# Edits to a nanobody against Ribonuclease P protein component 1

The target is Ribonuclease P protein component 1 from the TACK group of archaea: MSKQELLAVSEMIGLHTKIVESTNEEIITKNGIIIDETKSMFTLKTEAGDKKFPKENSKWEFDFKNEKIILDGNQIAKKPQDRWRIKI

The starting binder is a nanobody, numbered sequentially along the chain shown: QVQLVESGGGSVQAGGSLRLSCAASGSTFSFNLMGWYRQAPGKQRELVAAILRSGNTRYADFVKGRFTISRDNAKNTVYLQMNSLKPEDTAVYYCKALRYDYSDVDTIDRYWGQGTQVTVSS

Computed backbone of the complex, before any changes:
Amino acid sequence: MSKQELLAVSEMIGLHTKIVESTNEEIITKNGIIIDETKSMFTLKTEAGDKKFPKENSKWEFDFKNEKIILDGNQIAKKPQDRWRIKI
Amino acid sequence: QVQLVESGGGSVQAGGSLRLSCAASGSTFSFNLMGWYRQAPGKQRELVAAILRSGNTRYADFVKGRFTISRDNAKNTVYLQMNSLKPEDTAVYYCKALRYDYSDVDTIDRYWGQGTQVTVSS
């Protein structure tokens, strides 16, 4: 499993992320620590306070396992299960 | 020097259609984001539609399915197909493009076209 694939199924609360591409120009460069996640949204703790952003139509850069990894938000919103973990 | 050149504007009756084109001249690179904005007299410039290199799109709420943005990455050209036009769509339409590297999103090159007039008569 690639680091990109591993990240996509991992717990993301606590990770630092930055929007590096979006159909909404105004949110490019927004960044912070993920403090909450739903199927469709990330909530980031930013310098300007807590902000919610749609996952879709943006590309998200993560600091993960000493690498910068970019995920397509559509990919992680279209696989929205509870970050799918095989238990029981 | 990179220039964005709009074409396809003009006058049309309400209910009609127009297709706007915006081609980048002098560019040898692909843009991260291309889009269309519009400005009516006395109003602020507003987003109409945007499209990523990947084809992902965003539309303003007032579009309501009437317009379709598309792009041809090989021609470095963005299009706006405008159907079911209303007098309220009368404005100057501007092409916009962004170029940047993901590793340096703090340095964004922004390009604007000169605008093309769209006039919709009732």
């Amino acid at each position: 499993m690639s680091k990109q694939e591993l990240l996509a199924v991992s717990e993301m609360i606590g990770l630092h992320t930055k929007i590096v591409e979006s159909t909404n120009e105004e949110i490019i460069t927004k960044n912070g620590i993920i403090i909450d996640e739903t199927k469709s949204m990330f909530t980031l703790k930013t310098e300007a306070g807590d902000k919610k952003f749609p996952k879709e139509n943006s590309k998200w850069e993560f600091d993960f396992k000493n690498e910068k990894i970019i995920l397509d938000g559509n990919q992680i919103a279209k696989k929205p299960q509870d970050r799918w973990r095989i238990k029981i | 020097q990179v220039q964005l050149v709009e074409s396809g504007g003009g006058s049309v009756q309400a209910g009609g259609s127009l297709r706007l084109s915006c081609a980048a001249s002098g560019s040898t690179f692909s843009f991260n984001l291309m889009g269309w904005y519009r400005q009516a007299p006395g109003k602020q410039r507003e987003l109409v539609a945007a499209i990523l290199r990947s084809g992902n799109t965003r539309y303003a709420d007032f579009v309501k399915g009437r317009f379709t943005i598309s792009r041809d990455n090989a021609k470095n050209t963005v299009y706006l197909q405008m159907n079911s036009l209303k007098p309220e769509d009368t404005a100057v339409y501007y092409c916009k493009a962004l170029r940047y590297d993901y590793s340096d999103v703090d340095t964004i090159d922004r390009y604007w076209g000169q605008g093309t007039q769209v006039t919709v008569s009732s």

Nobody has made or tested any of these binders; the structures and the effects on binding are all computed predictions.

1. In comparison to the parent, the mutant carrying Leu52Tyr/Asp106Ala showed a predicted loss of affinity for the target, so the parent was kept. Leu52, in CDR2, packed against Glu21, Ser22 and Thr23 of the target, while Asp106, in CDR3, only grazed target Thr29. The mutant's own pose could not be modelled reliably, so its new contacts are unknown. Tyrosine's larger, more polar side chain may have fitted poorly where leucine had sat, but the pair was not separated.

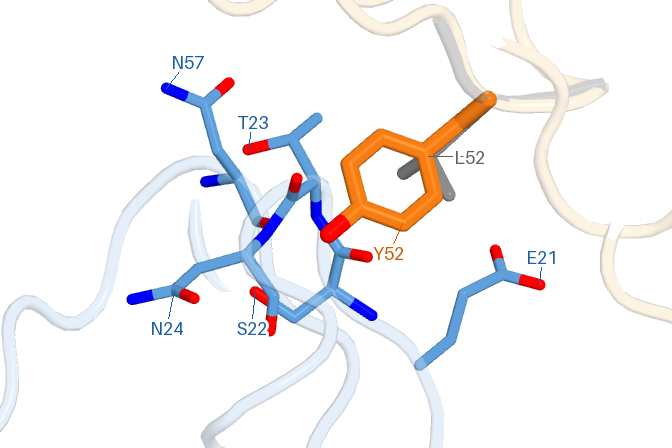
Binder residue 52 in Leu52Tyr, with the old side chain in gray, the new one in orange and target residues Glu21, Ser22 and Thr23 among those in blue, laid onto the earlier design's pose. Only one of the repeated predictions is pictured each time, with dashes for its possible hydrogen bonds; some don't hold up in repeat predictions, and the text doesn't count them.

2. Leu52Gln/Tyr100Leu and predicted binding to the target. Direction: downward. The parent stayed in place. In it, Leu52 made the same apolar packing as before, and Tyr100, in CDR3, hydrogen-bonded to the backbone of target Val20 and packed on Ile28. No trustworthy pose came out for the mutant. Leucine at 100 cannot make a side-chain hydrogen bond, and glutamine at 52 puts a polar group where a greasy one had been; either could have contributed to the loss.

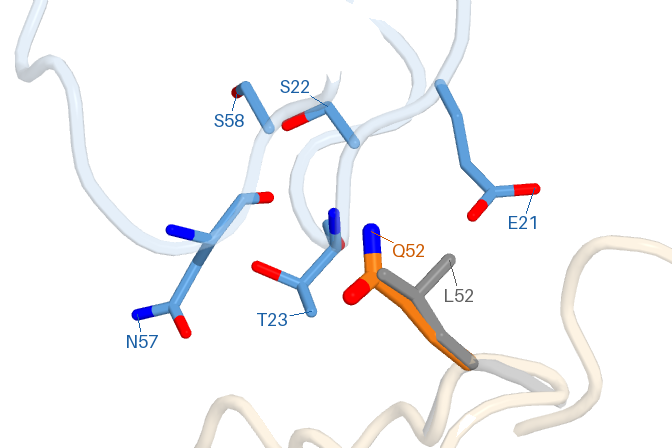
Leu52Gln in the binder, laid onto the earlier design's pose near target residues Glu21, Ser22, Thr23, Asn57 and Ser58.

3. Asn32Pro/Asp106Phe: a worse binder, by prediction, and the parent was retained. Both positions were peripheral in the parent: Asn32, in CDR1, touched target Glu21 only lightly, and Asp106 did the same with Thr29. Little contact was therefore at stake, and with the mutant's pose uncertain, the contacts do not explain the result. One possibility is that proline, which restricts the backbone, disturbed the shape of CDR1.

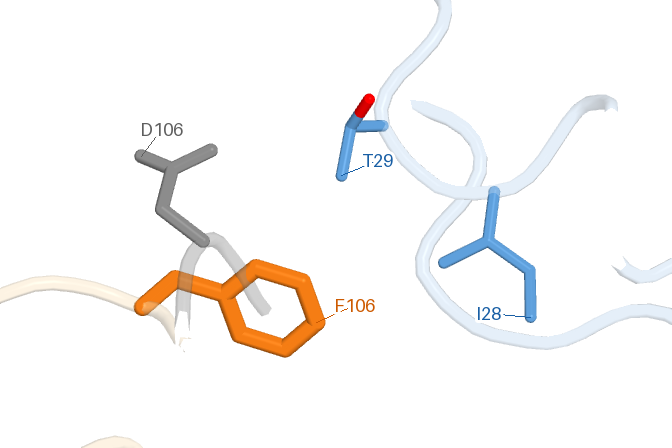
Asp106Phe in the binder, laid onto the earlier design's pose beside target residues Ile28 and Thr29.

4. Swapped into the parent, the Arg58Thr/Tyr100Phe change was predicted to impair binding to the target, and it was not carried forward. Arg58, in CDR2, had packed along target Thr23 and Asn24, and threonine is much shorter. Phenylalanine keeps the aromatic ring of Tyr100 but lacks the hydroxyl, so the side-chain hydrogen bond to the backbone of Val20 could not survive. The mutant had no dependable pose, and the two replacements cannot be ranked against each other.

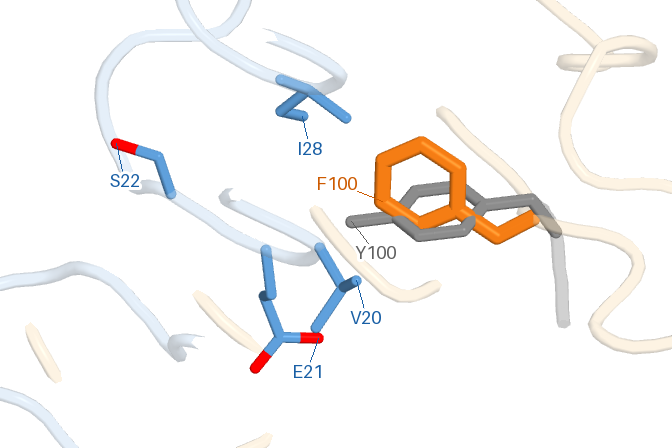
Tyr100Phe in the binder, laid onto the earlier design's pose near target residues Val20, Glu21, Ser22 and Ile28.

5. The binder was changed by Leu52Met/Val105Ile. What followed for predicted binding was a large enhancement, and this mutant became the new parent. Met52 kept the packing on target Glu21, Ser22 and Thr23 and extended it to Asn57 and Lys59. Ile105, in CDR3, held on to Val20 and Thr29 and added Ile28. Tyr102 lost its hydrogen bond to and packing on Lys59. The likely reason for the gain is broader apolar contact from two slightly larger or longer side chains, though their shares are unknown.

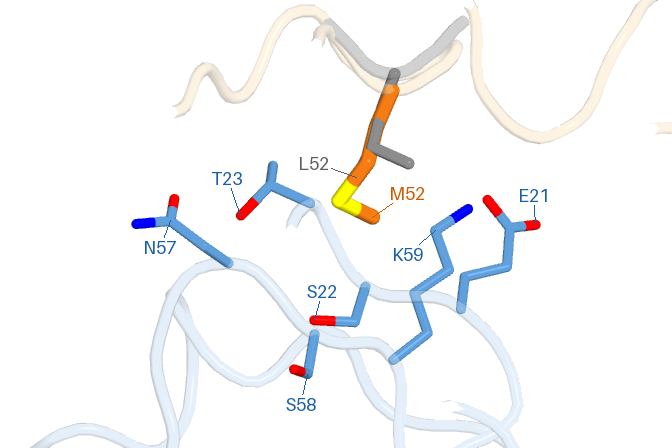
Leu52Met in the binder, with target residues Glu21, Ser22, Thr23, Asn57, Ser58 and Lys59.

6. In comparison to the parent, the mutant carrying Leu33Ile/Tyr102Ser showed a large predicted loss of affinity for the target; the parent stood. Leu33, in CDR1, had packed on target Thr23 and Glu25. Tyr102, in CDR3, had packed on Val20, Glu21 and Ile70 and hydrogen-bonded to Glu21. Serine is polar but has no ring to cover that surface, which probably hurt. No firm pose was available for the mutant, and the part played by isoleucine is unclear.

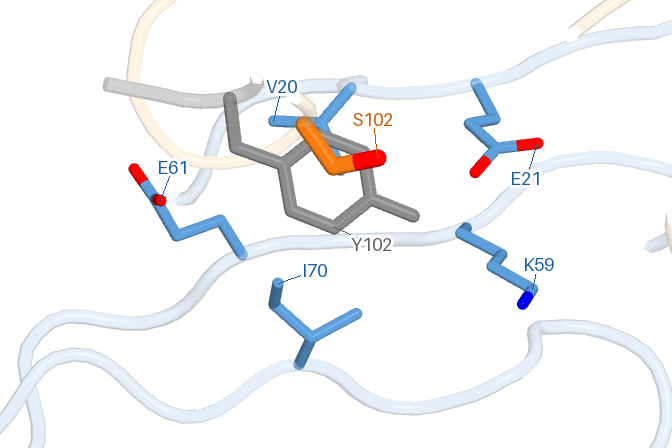
Tyr102Ser in the binder, laid onto the earlier design's pose near target residues Val20, Glu21, Lys59, Glu61 and Ile70.

7. Asn56Ser/Ile108Arg and predicted binding to the target. Direction: upward. The mutant replaced the parent. At position 56, in CDR2, asparagine had hydrogen-bonded to target Asn57 and Asn74; serine kept the bond to Asn74 and the packing on Asn57 but gave up the other bond. In CDR3, Arg108 packed on target Ile28, which Ile108 had hardly reached. Leu33 lost its packing on Glu25. The longer arginine may account for the gain, but the pair was tried only together.

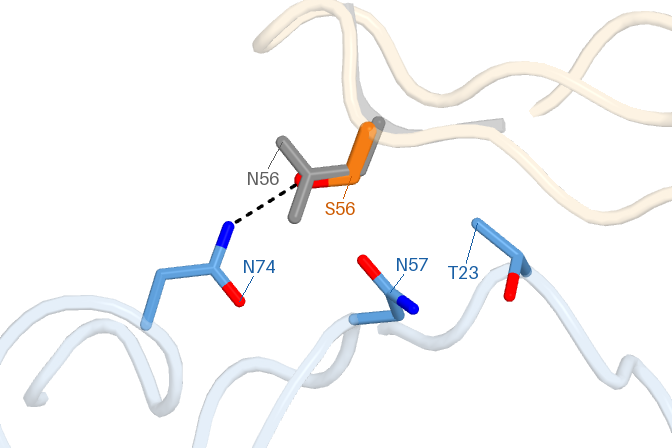
Asn56Ser in the binder, beside target residues Thr23, Asn57 and Asn74.

8. Leu98Pro/Tyr100Phe: a much worse binder, by prediction, and it was set aside. Leu98, in CDR3, had packed on target Glu25, while Tyr100 had bonded to the backbone of Val20 and packed on Ile28. Phenylalanine again removed the hydroxyl that the hydrogen bond needs. Proline, being rigid, may also have altered the path of the CDR3 loop. The mutant could not be placed with confidence, so this remains an inference.

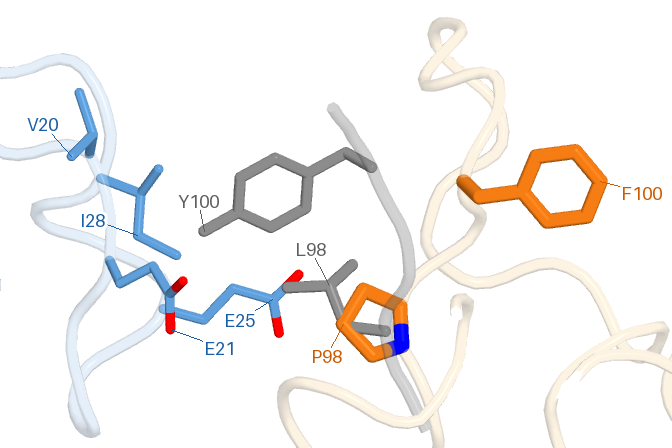
Leu98Pro and Tyr100Phe in the binder, laid onto the earlier design's pose near target residues Val20, Glu21, Glu25 and Ile28.

9. Swapped into the parent, the Met52Leu/Thr57Asn change was predicted to impair binding to the target, and the parent was kept. Leu52 packed only on target Ser22 and Thr23, losing Glu21, Asn57 and Lys59. The backbone of binder Asn57 hydrogen-bonded to target Asn57, and there were gains elsewhere: Asn32 bonded to Glu21, Arg58 to the backbone of Thr23, and Ala50 packed on Thr23. These evidently did not compensate, plausibly because the shorter leucine covered less surface.

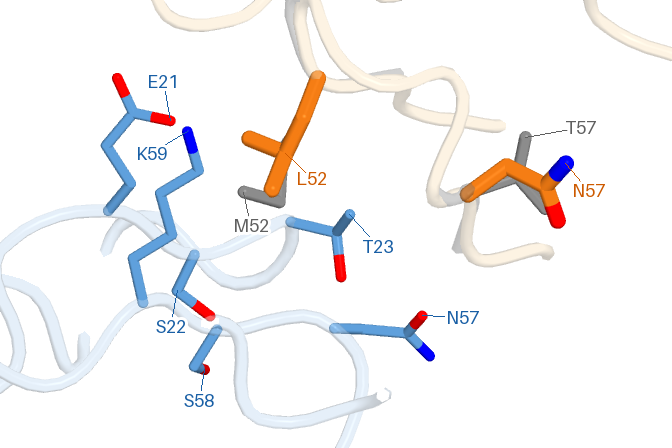
Met52Leu and Thr57Asn in the binder, with target residues Glu21, Ser22, Thr23, Asn57, Ser58 and Lys59.

10. The binder was changed by Ala50Asn/Thr107Asn. What followed for predicted binding was enhancement, and the mutant became the parent. Ala50, in CDR2, had made only slight contact with target Thr23; Asn50 packed on that residue and hydrogen-bonded to its backbone. Arg58 also gained a bond to the backbone of Thr23. Position 107, in CDR3, had no steady target contact before or after. The polar side chain at 50 is thus the likelier source of the gain, though it was not tested alone.

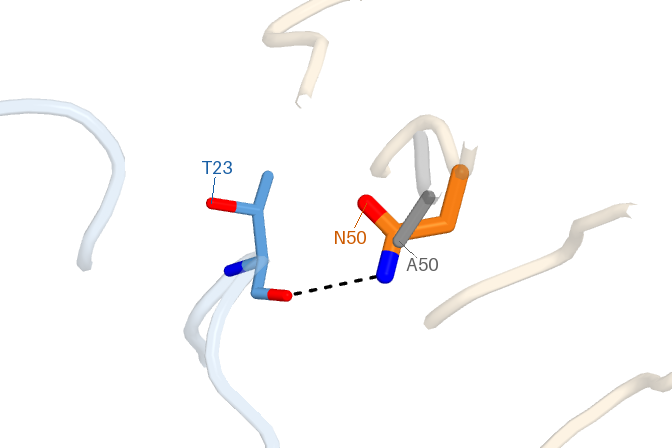
Ala50Asn in the binder, beside target residue Thr23.

11. In comparison to the parent, the mutant carrying Asn32Phe/Leu98Ile showed a large predicted loss of affinity for the target and was dropped. Asn32 had packed on target Glu21, and Leu98 on Glu25. Phenylalanine is bulkier and apolar, a doubtful neighbor for an acidic residue. Isoleucine is as greasy as leucine but differently branched, so shape may matter at 98. Without a reliable pose for the mutant, neither idea could be checked.

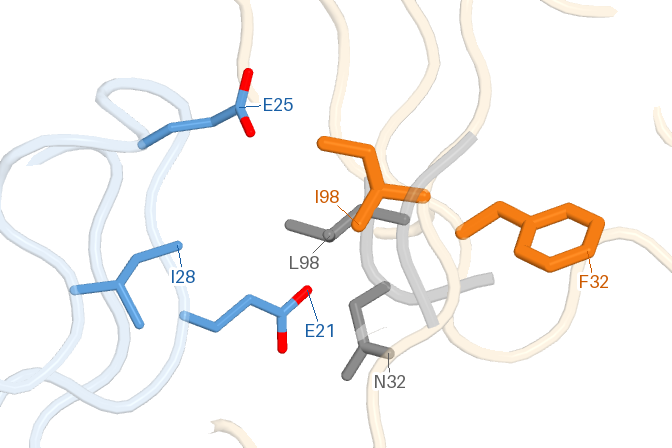
Asn32Phe and Leu98Ile in the binder, laid onto the earlier design's pose near target residues Glu21, Glu25 and Ile28.

12. Leu98Tyr/Tyr102Phe and predicted binding to the target. Direction: sharply downward. The parent was unchanged. Leu98 had packed on target Glu25, and Tyr102 had combined packing on Val20, Glu21 and Ile70 with a hydrogen bond to Glu21. Phenylalanine keeps the ring but cannot make that bond, while tyrosine at 98 is considerably larger than leucine. The mutant's pose was too uncertain to show which mattered more.

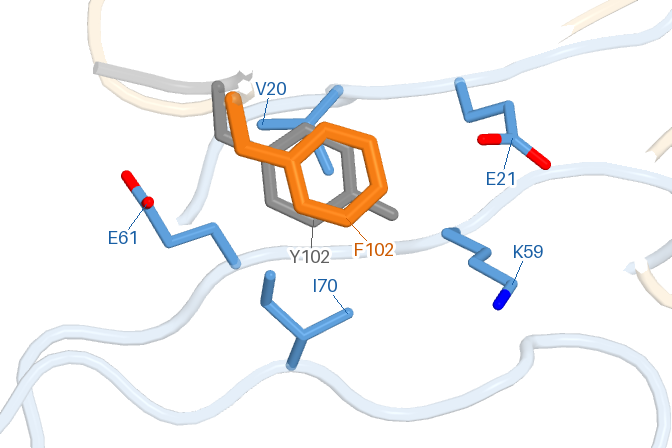
Tyr102Phe in the binder, laid onto the earlier design's pose near target residues Val20, Glu21, Lys59, Glu61 and Ile70.

13. Ser56Glu/Tyr102Asn: a worse binder, by prediction, so the parent remained. Glu56 kept the contacts to target Asn57 and Asn74 and formed a salt bridge with Lys59, but it also lay near Asp72, which carries the same charge. Asn102 packed only on Val20, losing Glu21 and Ile70. Ser54 gained a bond to Lys59, while Asn50 and Met52 lost some packing. The loss of the tyrosine ring probably outweighed the new polar contacts.

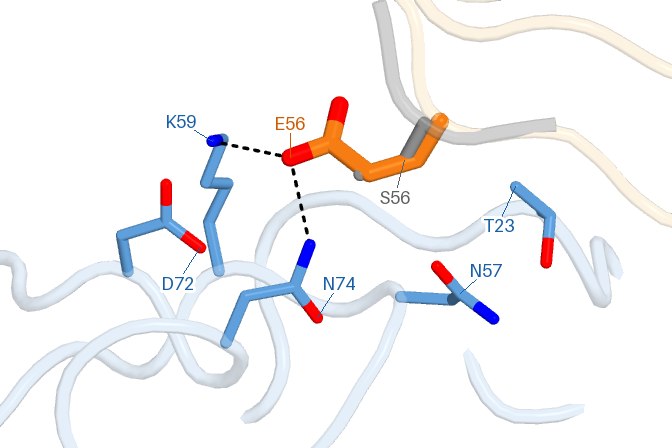
Ser56Glu in the binder, with target residues Thr23, Asn57, Lys59, Asp72 and Asn74.

14. Swapped into the parent, the Tyr100Arg/Asp106Glu change was predicted to impair binding to the target severely, and it went no further. In this parent Tyr100 made a hydrogen bond to the backbone of target Val20, and Asp106 still only brushed Thr29. Arginine can form hydrogen bonds, but it is longer, charged and not aromatic, so it may not have been able to take tyrosine's place. The mutant's pose was not dependable enough to confirm this.

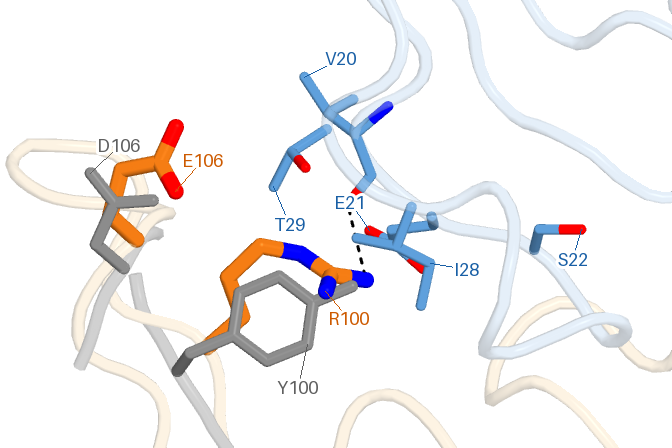
Tyr100Arg and Asp106Glu in the binder, laid onto the earlier design's pose near target residues Val20, Glu21, Ser22, Ile28 and Thr29.

15. The binder was changed by Ser54Asp/Tyr102Arg. What followed for predicted binding was impairment, and the parent was kept. On paper the contacts looked good: Asp54, in CDR2, formed a salt bridge with target Lys59, and Arg102 formed one with Glu21 while still packing on Val20, Glu21 and Ile70. Against that, Asp54 sat near the like-charged Asp72, Asn50 lost its packing on Thr23, and Met52 lost Asn57 and Ser58. Those losses may have cancelled the added charge pairs.

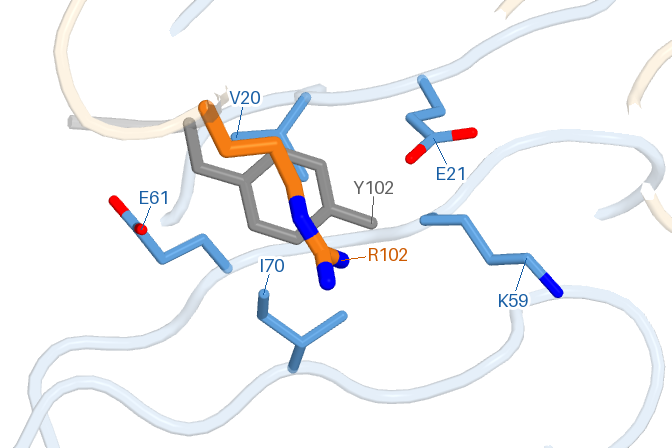
Tyr102Arg in the binder, near target residues Val20, Glu21, Lys59, Glu61 and Ile70.

16. In comparison to the parent, the mutant carrying Thr57Tyr/Tyr102Ala showed a predicted loss of affinity for the target, and the parent held. Ala102 had no lasting contact with the target, so the packing on Val20, Glu21 and Ile70 and the bond to Glu21 all went. Tyr57, despite its size, touched target Thr23 and Asn57 as lightly as threonine had. Leu33 picked up packing on Thr23. The emptied space at 102 is the probable cause.

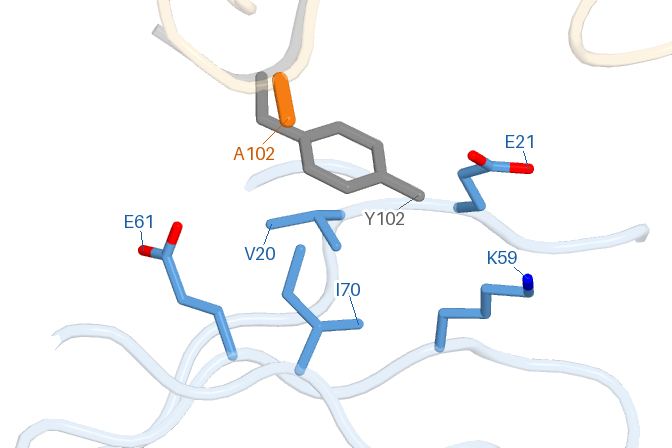
Tyr102Ala in the binder, near target residues Val20, Glu21, Lys59, Glu61 and Ile70.

17. Ser56Lys/Ile105Glu and predicted binding to the target. Direction: sharply downward. The parent was retained. Ile105 had packed on target Val20, Ile28 and Thr29, a mostly apolar patch where a charged glutamate would be expected to fit badly. Ser56 had packed on Asn57 and bonded to Asn74. The mutant gave no reliable pose, and the contribution of lysine could not be separated out.

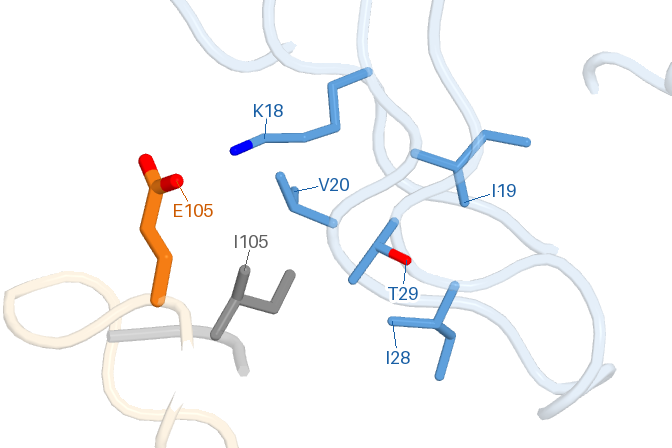
Ile105Glu in the binder, laid onto the earlier design's pose near target residues Lys18, Ile19, Val20, Ile28 and Thr29.

18. Ser56Lys/Arg108Gln: a much worse binder, by prediction, and the parent stayed. Lys56 packed on target Asn57 and Asn74 but lost serine's hydrogen bond to Asn74. Gln108, shorter than arginine, made only marginal contact with Ile28. Both changes weakened existing contacts, yet these losses look modest beside the size of the predicted drop, which the contacts do not fully explain.

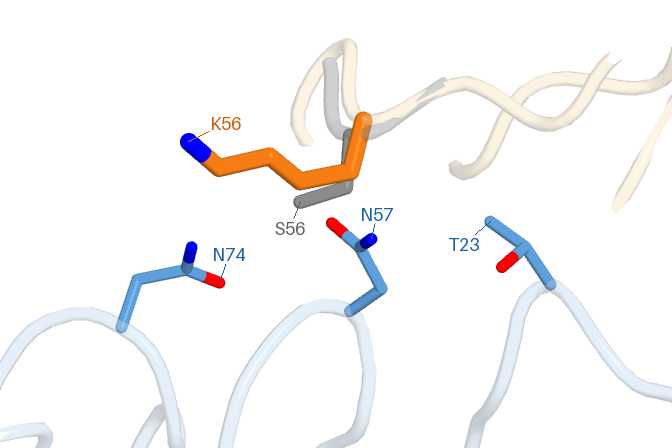
Ser56Lys in the binder, beside target residues Thr23, Asn57 and Asn74.

19. Swapped into the parent, the Leu33His/Arg53Tyr change was predicted to impair binding to the target severely, and it was rejected. His33 exchanged packing on target Glu25 for packing on Thr23 and a hydrogen bond to the backbone of Ser22. Arg53, in CDR2, had formed a salt bridge with Glu21 despite lying near the like-charged Lys59; Tyr53 scarcely met Glu21. Asn50 and Met52 also lost packing. Losing the charge pair is a plausible reason, but not an isolated one.

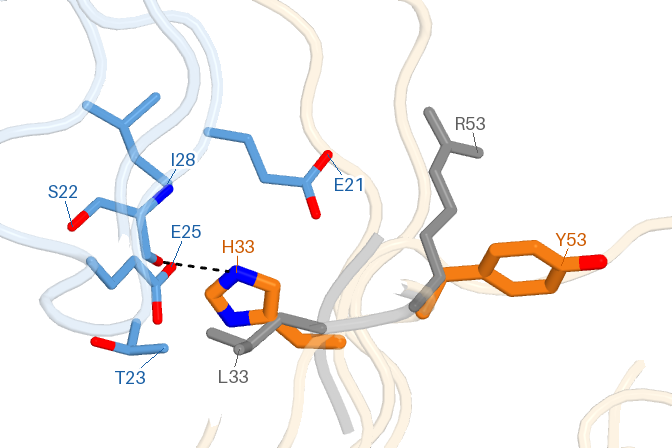
Leu33His and Arg53Tyr in the binder, with target residues Glu21, Ser22, Thr23, Glu25 and Ile28.

The best design was therefore the mutant from the tenth trial, carrying Ala50Asn, Leu52Met, Asn56Ser, Val105Ile, Thr107Asn and Ile108Arg, with a large predicted improvement over the start: QVQLVESGGGSVQAGGSLRLSCAASGSTFSFNLMGWYRQAPGKQRELVANIMRSGSTRYADFVKGRFTISRDNAKNTVYLQMNSLKPEDTAVYYCKALRYDYSDIDNRDRYWGQGTQVTVSS

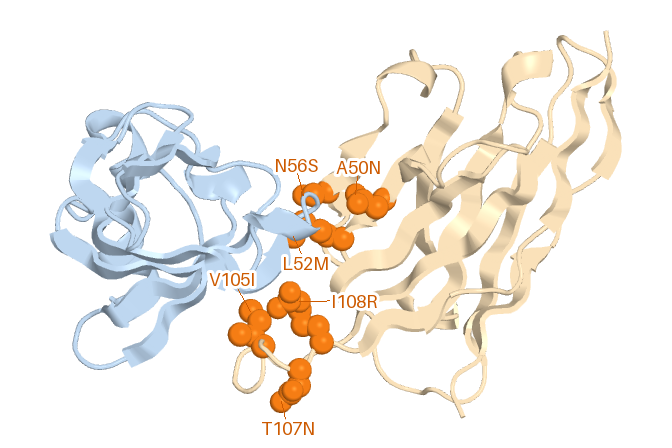
The whole final complex, with the target in pale blue, the binder in pale orange and the side chains that differ from the start as orange spheres.

What this target wants, as far as the predictions go, is a binder that pairs apolar packing with a few well-placed polar contacts. Every trial changed two positions, so each lesson about a single residue is provisional.

The predictions favor methionine at 52, lying across Glu21 to Thr23 and on to Asn57 and Lys59; pairs that put leucine, tyrosine or glutamine there did worse. They favor isoleucine at 105 against Val20, Ile28 and Thr29, and disfavor a charge in that spot. Tyrosine at 102 looks valuable for both its ring and its hydroxyl: serine, phenylalanine, asparagine, arginine and alanine all appeared in losing pairs. Tyrosine at 100 looks similar, since leucine, phenylalanine and arginine fared no better. Leucine is favored at 33 and 98, near Glu25.

Among polar positions, asparagine at 50 suits the backbone of Thr23, arginine at 53 pairs with Glu21, and arginine at 58 reaches Thr23 and Asn24. A small serine at 56 is preferred to glutamate or lysine, and arginine at 108 to isoleucine or glutamine. Lys96 and Arg110 both form salt bridges with Glu25 and were never varied, so their importance is untested.

The main things to avoid are trimming or recharging the CDR3 tyrosines, and trusting a new salt bridge by itself. Acidic residues at 54 and 56 did reach Lys59, but they also came close to Asp72, and the pairs containing them were predicted to bind less well.